Biochemist: The target is fumarase D from Enterobacterales, or possibly one domain of it, and the binder is an 80-residue minibinder.

The target sequence is: MPVSAHSDEHYQTLLHDVSLALGGAVLQLINNNKKVSGGNILAQLVVEIEREQNPRRSATLRSAIELVGLAPRG

The starting binder is: SSKFVEIFMGMTPGPREALLRFIIRTPEEAFLSGFPPSLREGVREFIERFKRRAAEQGIDLRRASREELLRIADEVAREL

Modelled complex:
């Protein structure tokens, strides 16, 4: 299956940006003395989307939410 | 419609359920404290209507199925 250079570059950029968003959310929880849990991470990402004005940044945050929501419960 | 509702309706079912279950088990003011004050009213209204609608339907939110939670939340979101 052919993969265009643009498709691979977009995927790698998405992975990088989502990883930074998740890391940022975790750091915010730690800084605020909150537990690092799936629920707290999810809520933090929602807060960040509500404050975000940049469409690309909002899309990244939504992608991070989808990944957290897919994580096993437990 | 409120910004919270737009964000919520943009999620797929998995994250929606996870967020609702977190809302259910978290004291309301603790959940709201993470939001900028200007955005709290919309989030509060959603939470309060969600809980009220469940009570009206005799549904215990802590025991509700995924399908029940999502249905109730969708009904509330459409009202707002």
């Amino acid at each position: 299956m052919p993969v265009s250079a643009h498709s691979d570059e977009h995927y790698q950029t998405l992975l990088h940006d989502v990883s930074l968003a998740l890391g940022g959310a975790v750091l915010q929880l730690i800084n605020n003395n909150k537990k690092v849990s799936g629920g707290n991470i999810l809520a933090q990402l929602v807060v960040e989307i509500e404050r975000e004005q940049n469409p690309r940044r909002s899309a990244t945050l939504r992608s991070a939410i989808e990944l957290v929501g897919l994580a096993p419960r437990g | 419609s409120s910004k919270f509702v737009e964000i919520f309706m943009g999620m797929t079912p998995g994250p929606r359920e996870a967020l609702l279950r977190f809302i259910i088990r978290t004291p309301e003011e603790a959940f709201l404290s993470g939001f900028p004050p200007s955005l709290r009213e919309g989030v509060r209204e959603f939470i309060e209507r969600f809980k009220r609608r469940a009570a009206e339907q005799g549904i215990d939110l802590r025991r509700a199925s995924r399908e029940e939670l999502l249905r109730i939340a969708d009904e509330v979101a459409r009202e707002l």

What is the site like?

Structural biologist: It is mostly helical. Hydrophobic target residues, including Leu42, Ala43, Val46, Val47, Ile49 and Ile65, lie among polar ones such as Asn40, Glu50 and Glu66, with Lys34 on a loop. All the structures and binding effects here come from computed models, not measurements. The starting binder, our first parent, has no reliable placement on the target, and a candidate replaces the parent only if it is predicted to do better.

Biochemist: What happens with binder isoleucine 7 to tyrosine, in the first helix?

Structural biologist: The predicted effect is negative. A branched aliphatic side chain becomes a larger aromatic one, but neither design is placed with confidence, so contacts cannot tell us why.

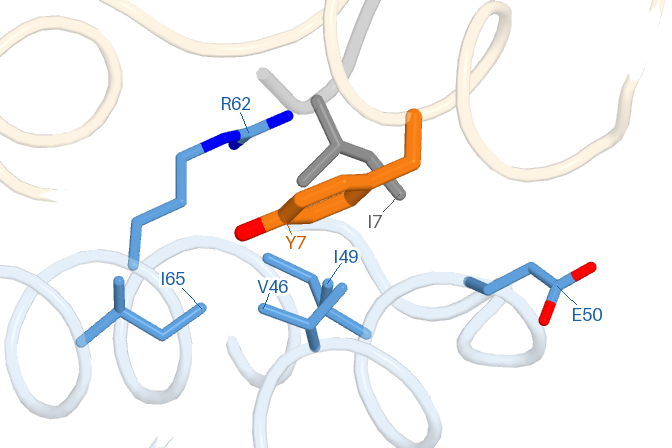
Isoleucine 7 to tyrosine, with the old side chain in gray, the new one in orange, and target Val46, Ile49, Glu50, Arg62 and Ile65 in blue. In every panel, a dashed line is a polar contact in that particular model; the text goes by what most predictions agree on, which may be fewer bonds.

Biochemist: And phenylalanine 35 to tryptophan, in a binder loop?

Structural biologist: That swap also has a negative predicted effect. The ring system grows, but the binder's position is uncertain before and after, leaving the cause open.

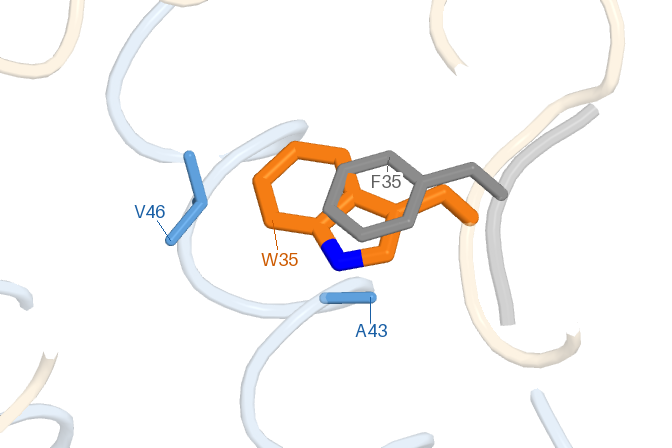
Phenylalanine 35 to tryptophan near target Ala43 and Val46, with the parent laid onto the candidate's pose.

Biochemist: What about threonine 12 to tyrosine, in the loop after the binder's first helix?

Structural biologist: The prediction is negative here too. Tyrosine keeps a hydroxyl but carries it at the far end of a ring. There is no dependable interface to interpret.

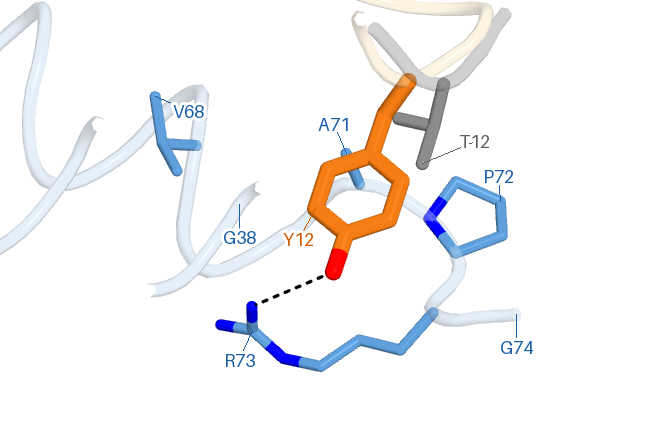
Threonine 12 to tyrosine near target Gly38, Val68, Pro72 and Arg73, with the parent laid onto the candidate's pose.

Biochemist: How does phenylalanine 22 to glycine fare, in the binder's second helix?

Structural biologist: Its predicted effect is negative, so the starting design remains the parent. Glycine tends to destabilize helices, which might matter, although neither model offers trustworthy contacts.

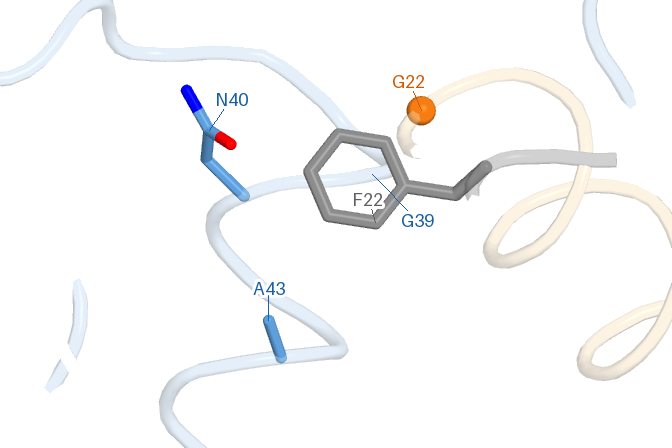
Phenylalanine 22 to glycine beside target Gly39, Asn40 and Ala43.

Biochemist: What does binder threonine 12 to serine do?

Structural biologist: It has a positive predicted effect, and this candidate becomes the parent. The binder now takes a definite position, with Ser12 hydrogen bonding to target Glu66 through backbone and side chain. Serine is threonine without the methyl group. Given the tyrosine result, I infer that this loop suits a small residue with an uncrowded hydroxyl close to the backbone.

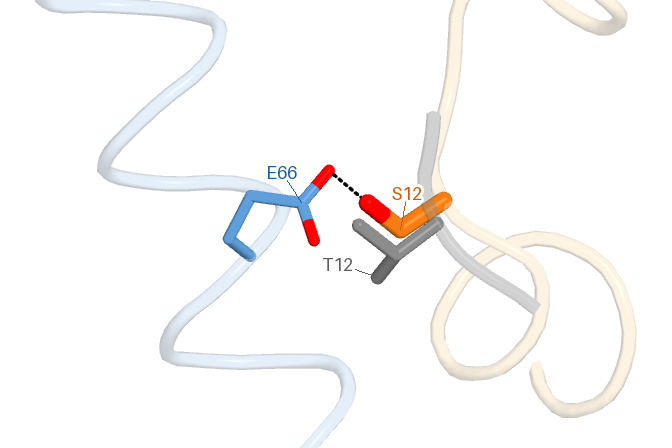
Threonine 12 to serine beside target Glu66.

Biochemist: With Ser12 in place, what about lysine 3 to methionine in the binder's first helix?

Structural biologist: The predicted effect is strongly negative. Lys3 rests against target Glu50, whereas the methionine candidate has no settled placement. Methionine is similarly long but neutral, so a positive charge near that glutamate may matter, even without a modelled salt bridge.

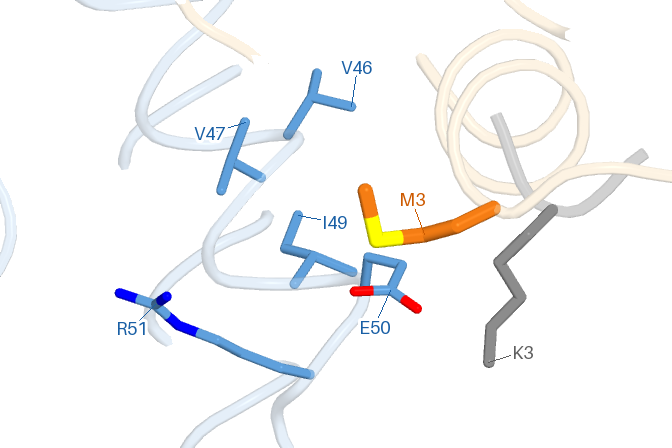
Lysine 3 to methionine near target Val47, Glu50 and Arg51, with the candidate laid onto the parent's pose.

Biochemist: And proline 15 to isoleucine, in the binder's second helix?

Structural biologist: That brings a large negative effect in the prediction. Pro15 nestles against target Ile65, Glu66 and Gly69, and with isoleucine the docking becomes uncertain. Proline's compact ring and constrained backbone probably provide a fit that hydrophobicity alone cannot.

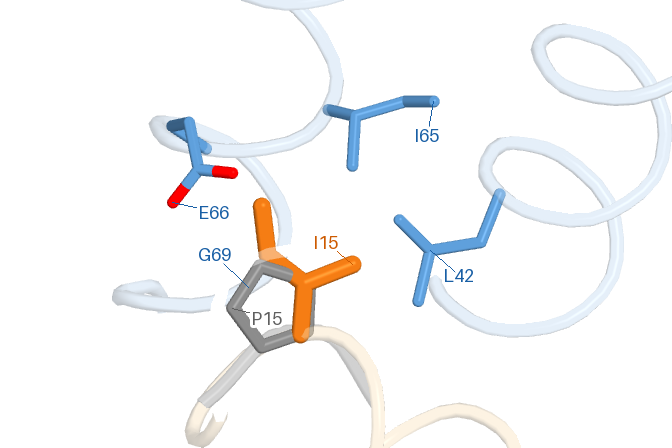
Proline 15 to isoleucine near target Leu42, Ile65, Glu66 and Gly69, with the candidate laid onto the parent's pose.

Biochemist: What comes of binder phenylalanine 22 to glutamine?

Structural biologist: The predicted effect is about neutral, so the parent keeps Phe22. Its ring lies against target Gly39 and Asn40. Glutamine still meets Gly39 and hydrogen bonds to target Ser37, while binder Leu19 gains contact with target Ala43. That looks like an even trade, suggesting the ring is dispensable.

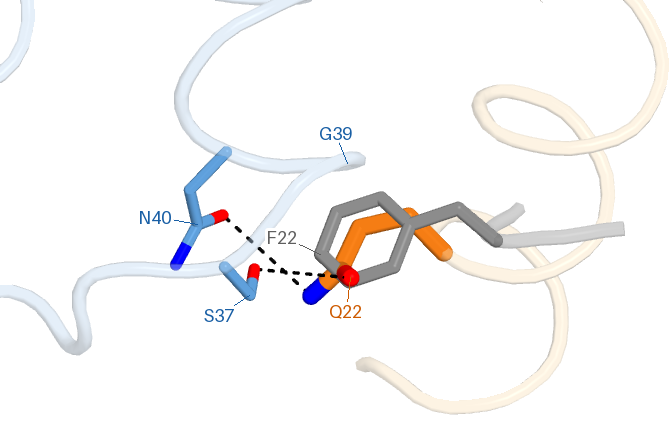
Phenylalanine 22 to glutamine beside target Ser37, Gly39 and Asn40.

Biochemist: How about glycine 34 to asparagine, in the binder's third helix?

Structural biologist: The predicted effect is large and positive, and Asn34 joins Ser12 in the parent. Glycine only grazes target Lys34 and Val47. Asparagine hydrogen bonds to target Lys34 and Asn40 and sits against target Ala43, although binder Phe31 gives up its packing on that alanine. A short amide can both donate and accept hydrogen bonds, which plausibly suits this polar edge.

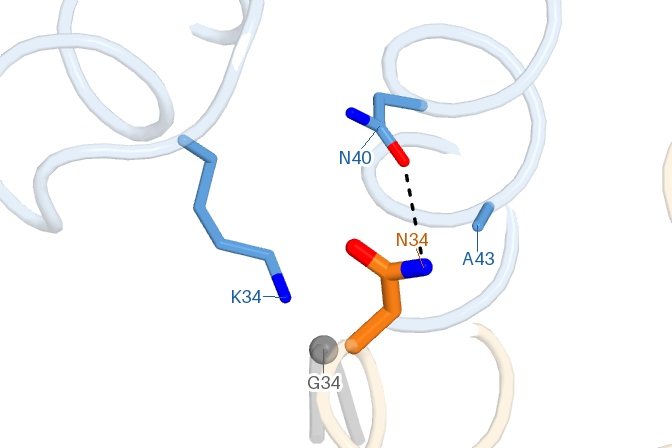
Binder glycine 34 to asparagine among target Lys34, Asn40 and Ala43.

Biochemist: Suppose the binder takes isoleucine 7 to valine together with asparagine 34 to aspartate?

Structural biologist: Together they have a strongly negative predicted effect. Ile7 touches target Val46, Ile49 and Glu50, while the shorter valine reaches only Ile49. Asp34 forms a salt bridge with target Lys34 in place of asparagine's hydrogen bonds and packing.

Elsewhere, binder Phe4 gains packing and a backbone hydrogen bond with target Glu50, and binder Leu19 meets target Val46. However, binder Pro15, Ser33 and Phe35 lose their respective contacts with target Ile65, Lys34 and Ala43. Neither swap can be blamed alone.

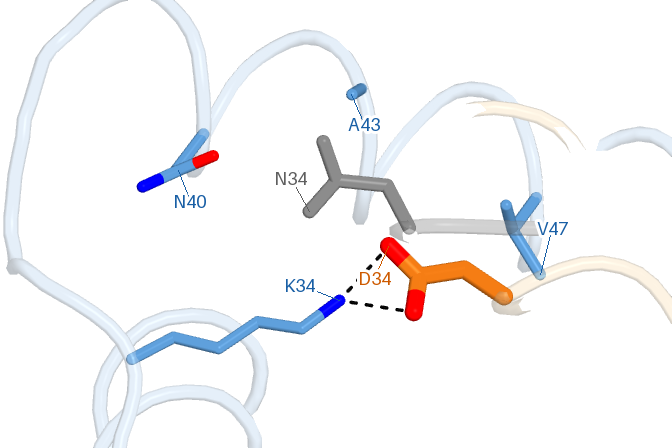
Binder asparagine 34 to aspartate among target Lys34, Asn40, Ala43 and Val47.

Biochemist: What about binder asparagine 34 to arginine?

Structural biologist: A large negative effect is predicted. The binder adopts a different pose, with Arg34 against target Leu27 instead of asparagine's partners, target Lys34, Asn40 and Ala43. A long, positively charged side chain may be hard to accommodate beside that lysine.

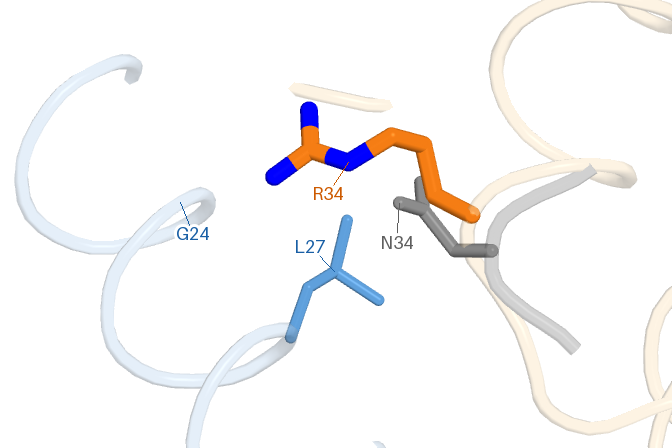
Binder asparagine 34 to arginine near target Gly24 and Leu27, with the parent laid onto the candidate's pose.

Biochemist: And phenylalanine 35 to leucine, in the adjoining binder loop?

Structural biologist: The prediction is strongly negative. Phe35 covers target Ala43 and Val47, and with leucine the binder is no longer reliably placed. Leucine is hydrophobic too, so the ring's reach or flat shape seems to count.

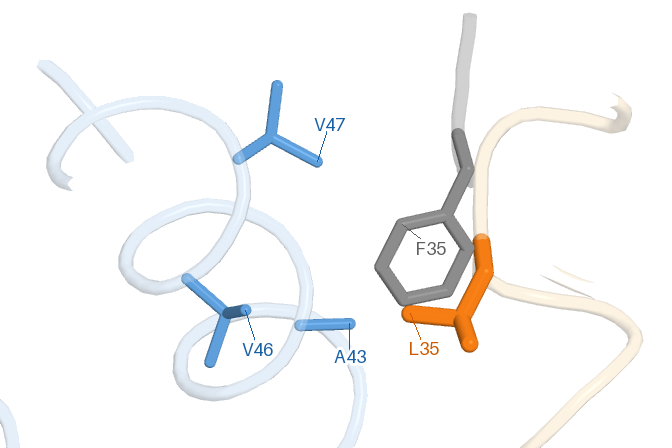
Phenylalanine 35 to leucine beside target Ala43, Val46 and Val47.

Biochemist: How does binder asparagine 34 to leucine compare with the parent?

Structural biologist: Its predicted effect is large and negative. Leucine is close to asparagine in size, but its side chain cannot hydrogen bond to target Lys34 or Asn40, and no convincing arrangement emerges. That points to a need for polarity here.

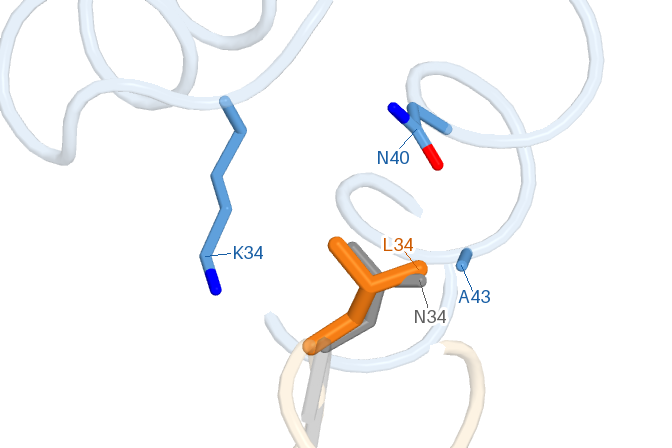
Binder asparagine 34 to leucine among target Lys34, Asn40 and Ala43.

Biochemist: And binder asparagine 34 to threonine?

Structural biologist: This too comes out strongly negative in the prediction. Threonine keeps a hydrogen bond to target Lys34 and contact with Ala43, and adds target Gln44, while binder Phe31 regains its packing on Ala43. What disappears is the hydrogen bond to target Asn40. None of the alternatives to asparagine shows that bond, so I suspect it is important.

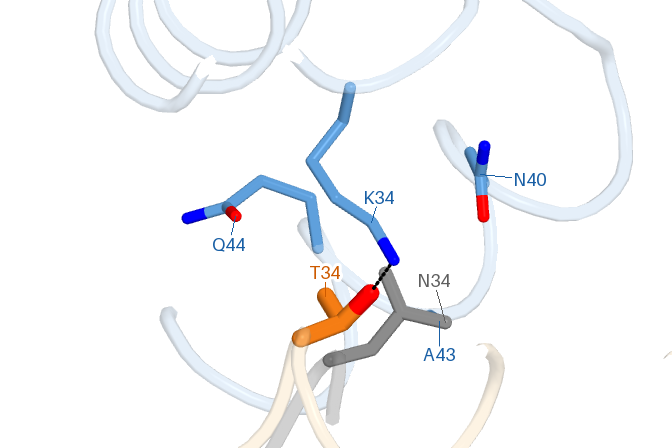
Binder asparagine 34 to threonine among target Lys34, Asn40, Ala43 and Gln44.

Biochemist: What happens with phenylalanine 31 to tryptophan, in the binder's third helix?

Structural biologist: The swap has a large negative predicted effect. Phe31 only brushes target Ala43, yet tryptophan leaves the binder's placement in doubt. So slight a contact does not explain the result, though the bigger ring might disturb the binder's own packing.

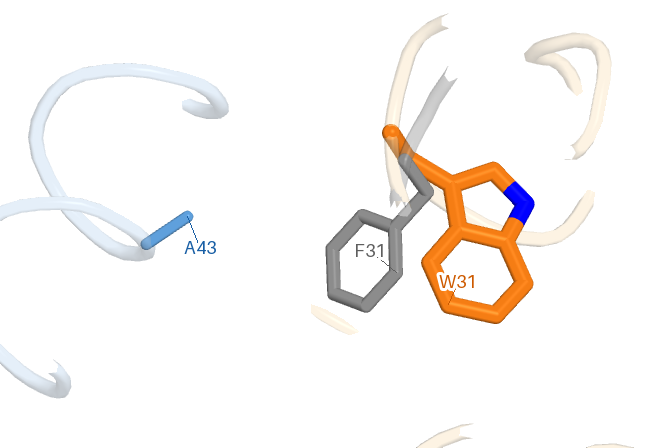
Phenylalanine 31 to tryptophan near target Ala43, with the candidate laid onto the parent's pose.

Biochemist: What about binder phenylalanine 22 to isoleucine?

Structural biologist: The predicted effect is strongly negative. The parent's contact with target Gly39 and Asn40 gives way to an uncertain interface. Since glutamine is tolerated, losing the ring is an unlikely explanation. Isoleucine branches right beside the backbone, which may fit poorly in this helix.

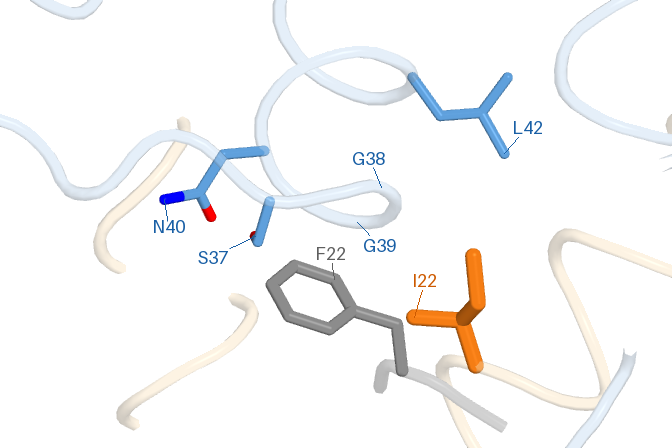
Phenylalanine 22 to isoleucine near target Ser37, Gly38, Gly39, Asn40 and Leu42.

Biochemist: How does binder phenylalanine 35 to tryptophan fare now that the parent has Ser12 and Asn34?

Structural biologist: On this parent, the predicted effect is large and negative. Phe35 lies on target Ala43 and Val47, while the tryptophan candidate cannot be positioned with confidence. With smaller leucine also disfavored, this patch appears selective for size and shape.

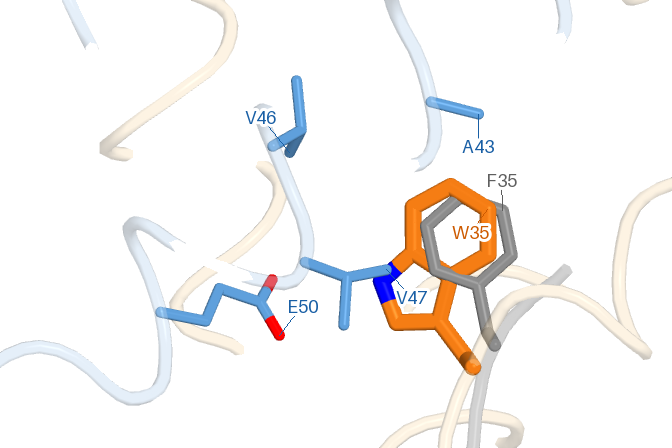
Phenylalanine 35 to tryptophan beside target Ala43, Val46, Val47 and Glu50.

Biochemist: And serine 12 to lysine, in the binder loop?

Structural biologist: The models give a strongly negative effect. Lysine leans on target Glu66 and forms a salt bridge with it, but serine's backbone and side-chain hydrogen bonds are gone. A flexible charge pair apparently cannot replace that close fit, consistent with serine also outdoing threonine and tyrosine.

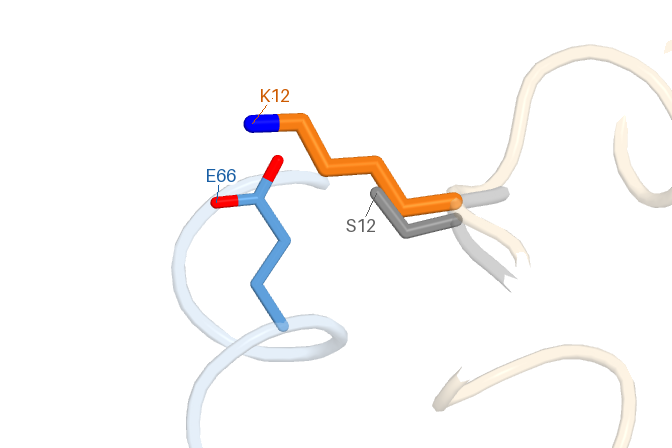
Serine 12 to lysine beside target Glu66.

Biochemist: What about alanine 18 to glutamate with phenylalanine 22 to alanine, both in the binder's second helix?

Structural biologist: The pair has a positive predicted effect, and both swaps are carried forward. Ala18 scarcely reaches target Leu42 and Arg73, whereas Glu18 lies against target Gly38 and Leu42. Position 22 goes from resting on target Gly39 and Asn40 to just skimming Gly39.

Binder Pro15, Phe35 and Leu39 gain contacts with target Leu42, Val46 and Val47, respectively, while binder Phe4 loses target Val46. Moving bulk one turn along the helix may let the hydrophobic surfaces settle together, but neither swap can be credited alone.

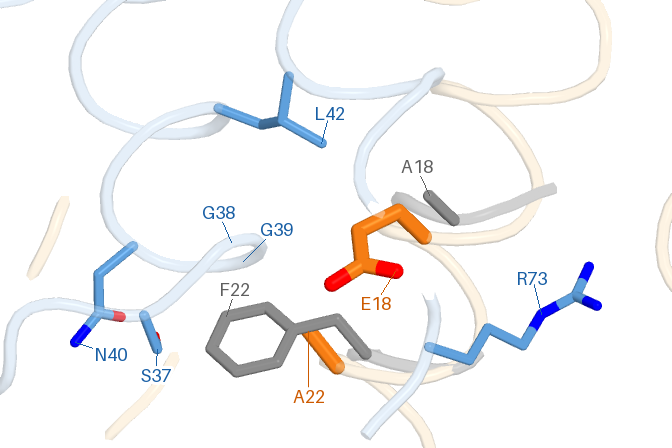
Alanine 18 to glutamate and phenylalanine 22 to alanine near target Gly38, Gly39, Asn40, Leu42 and Arg73.

Biochemist: Which design is best overall?

Structural biologist: That candidate, which combines threonine 12 to serine, alanine 18 to glutamate, phenylalanine 22 to alanine and glycine 34 to asparagine. Relative to the start, the predicted effect is large and positive, and the interface is modelled with confidence.

Its sequence is: SSKFVEIFMGMSPGPREELLRAIIRTPEEAFLSNFPPSLREGVREFIERFKRRAAEQGIDLRRASREELLRIADEVAREL

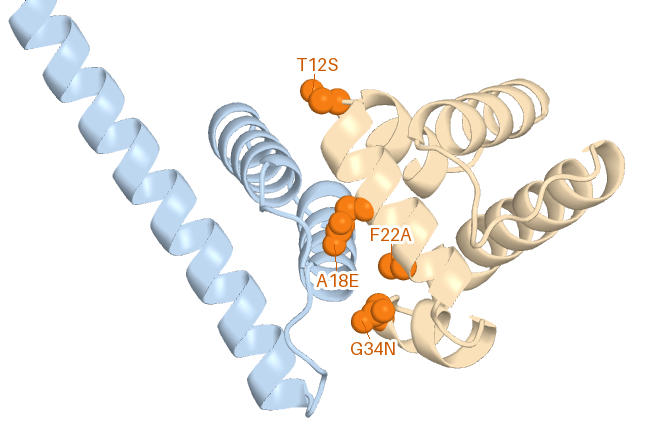
The whole final complex, with the target in pale blue, the binder in pale orange and the side chains that differ from the start as orange spheres.

Biochemist: So what does this target want from a binder?

Structural biologist: The predictions favor closely fitted hydrophobic packing, flanked by short polar side chains. Binder Ile7 covers target Val46, Ile49 and Glu50, binder Pro15 fits against target Leu42, Ile65, Glu66 and Gly69, and binder Phe35 spans target Ala43, Val46 and Val47. The binder's Met11, Leu19, Pro36 and Leu39 extend that surface.

On the polar side, they favor binder Ser12 hydrogen bonding to target Glu66, binder Asn34 to target Asn40, and binder Ser33 to target Lys34, which Asn34 no longer bonds to in the final model. Binder Lys3 is preferred beside target Glu50, and binder Glu18 and Ala22 are favored as a pair.

They disfavor replacing binder Lys3 with methionine or Pro15 with isoleucine, along with larger residues at 12, glycine or isoleucine at 22, tryptophan at 31, and leucine or tryptophan at 35. Asparagine is preferred over every alternative seen at 34. Candidates that trade the hydrogen bonds at 12 or 34 for a salt bridge are predicted to do far worse, so opposite charge alone is a poor guide here.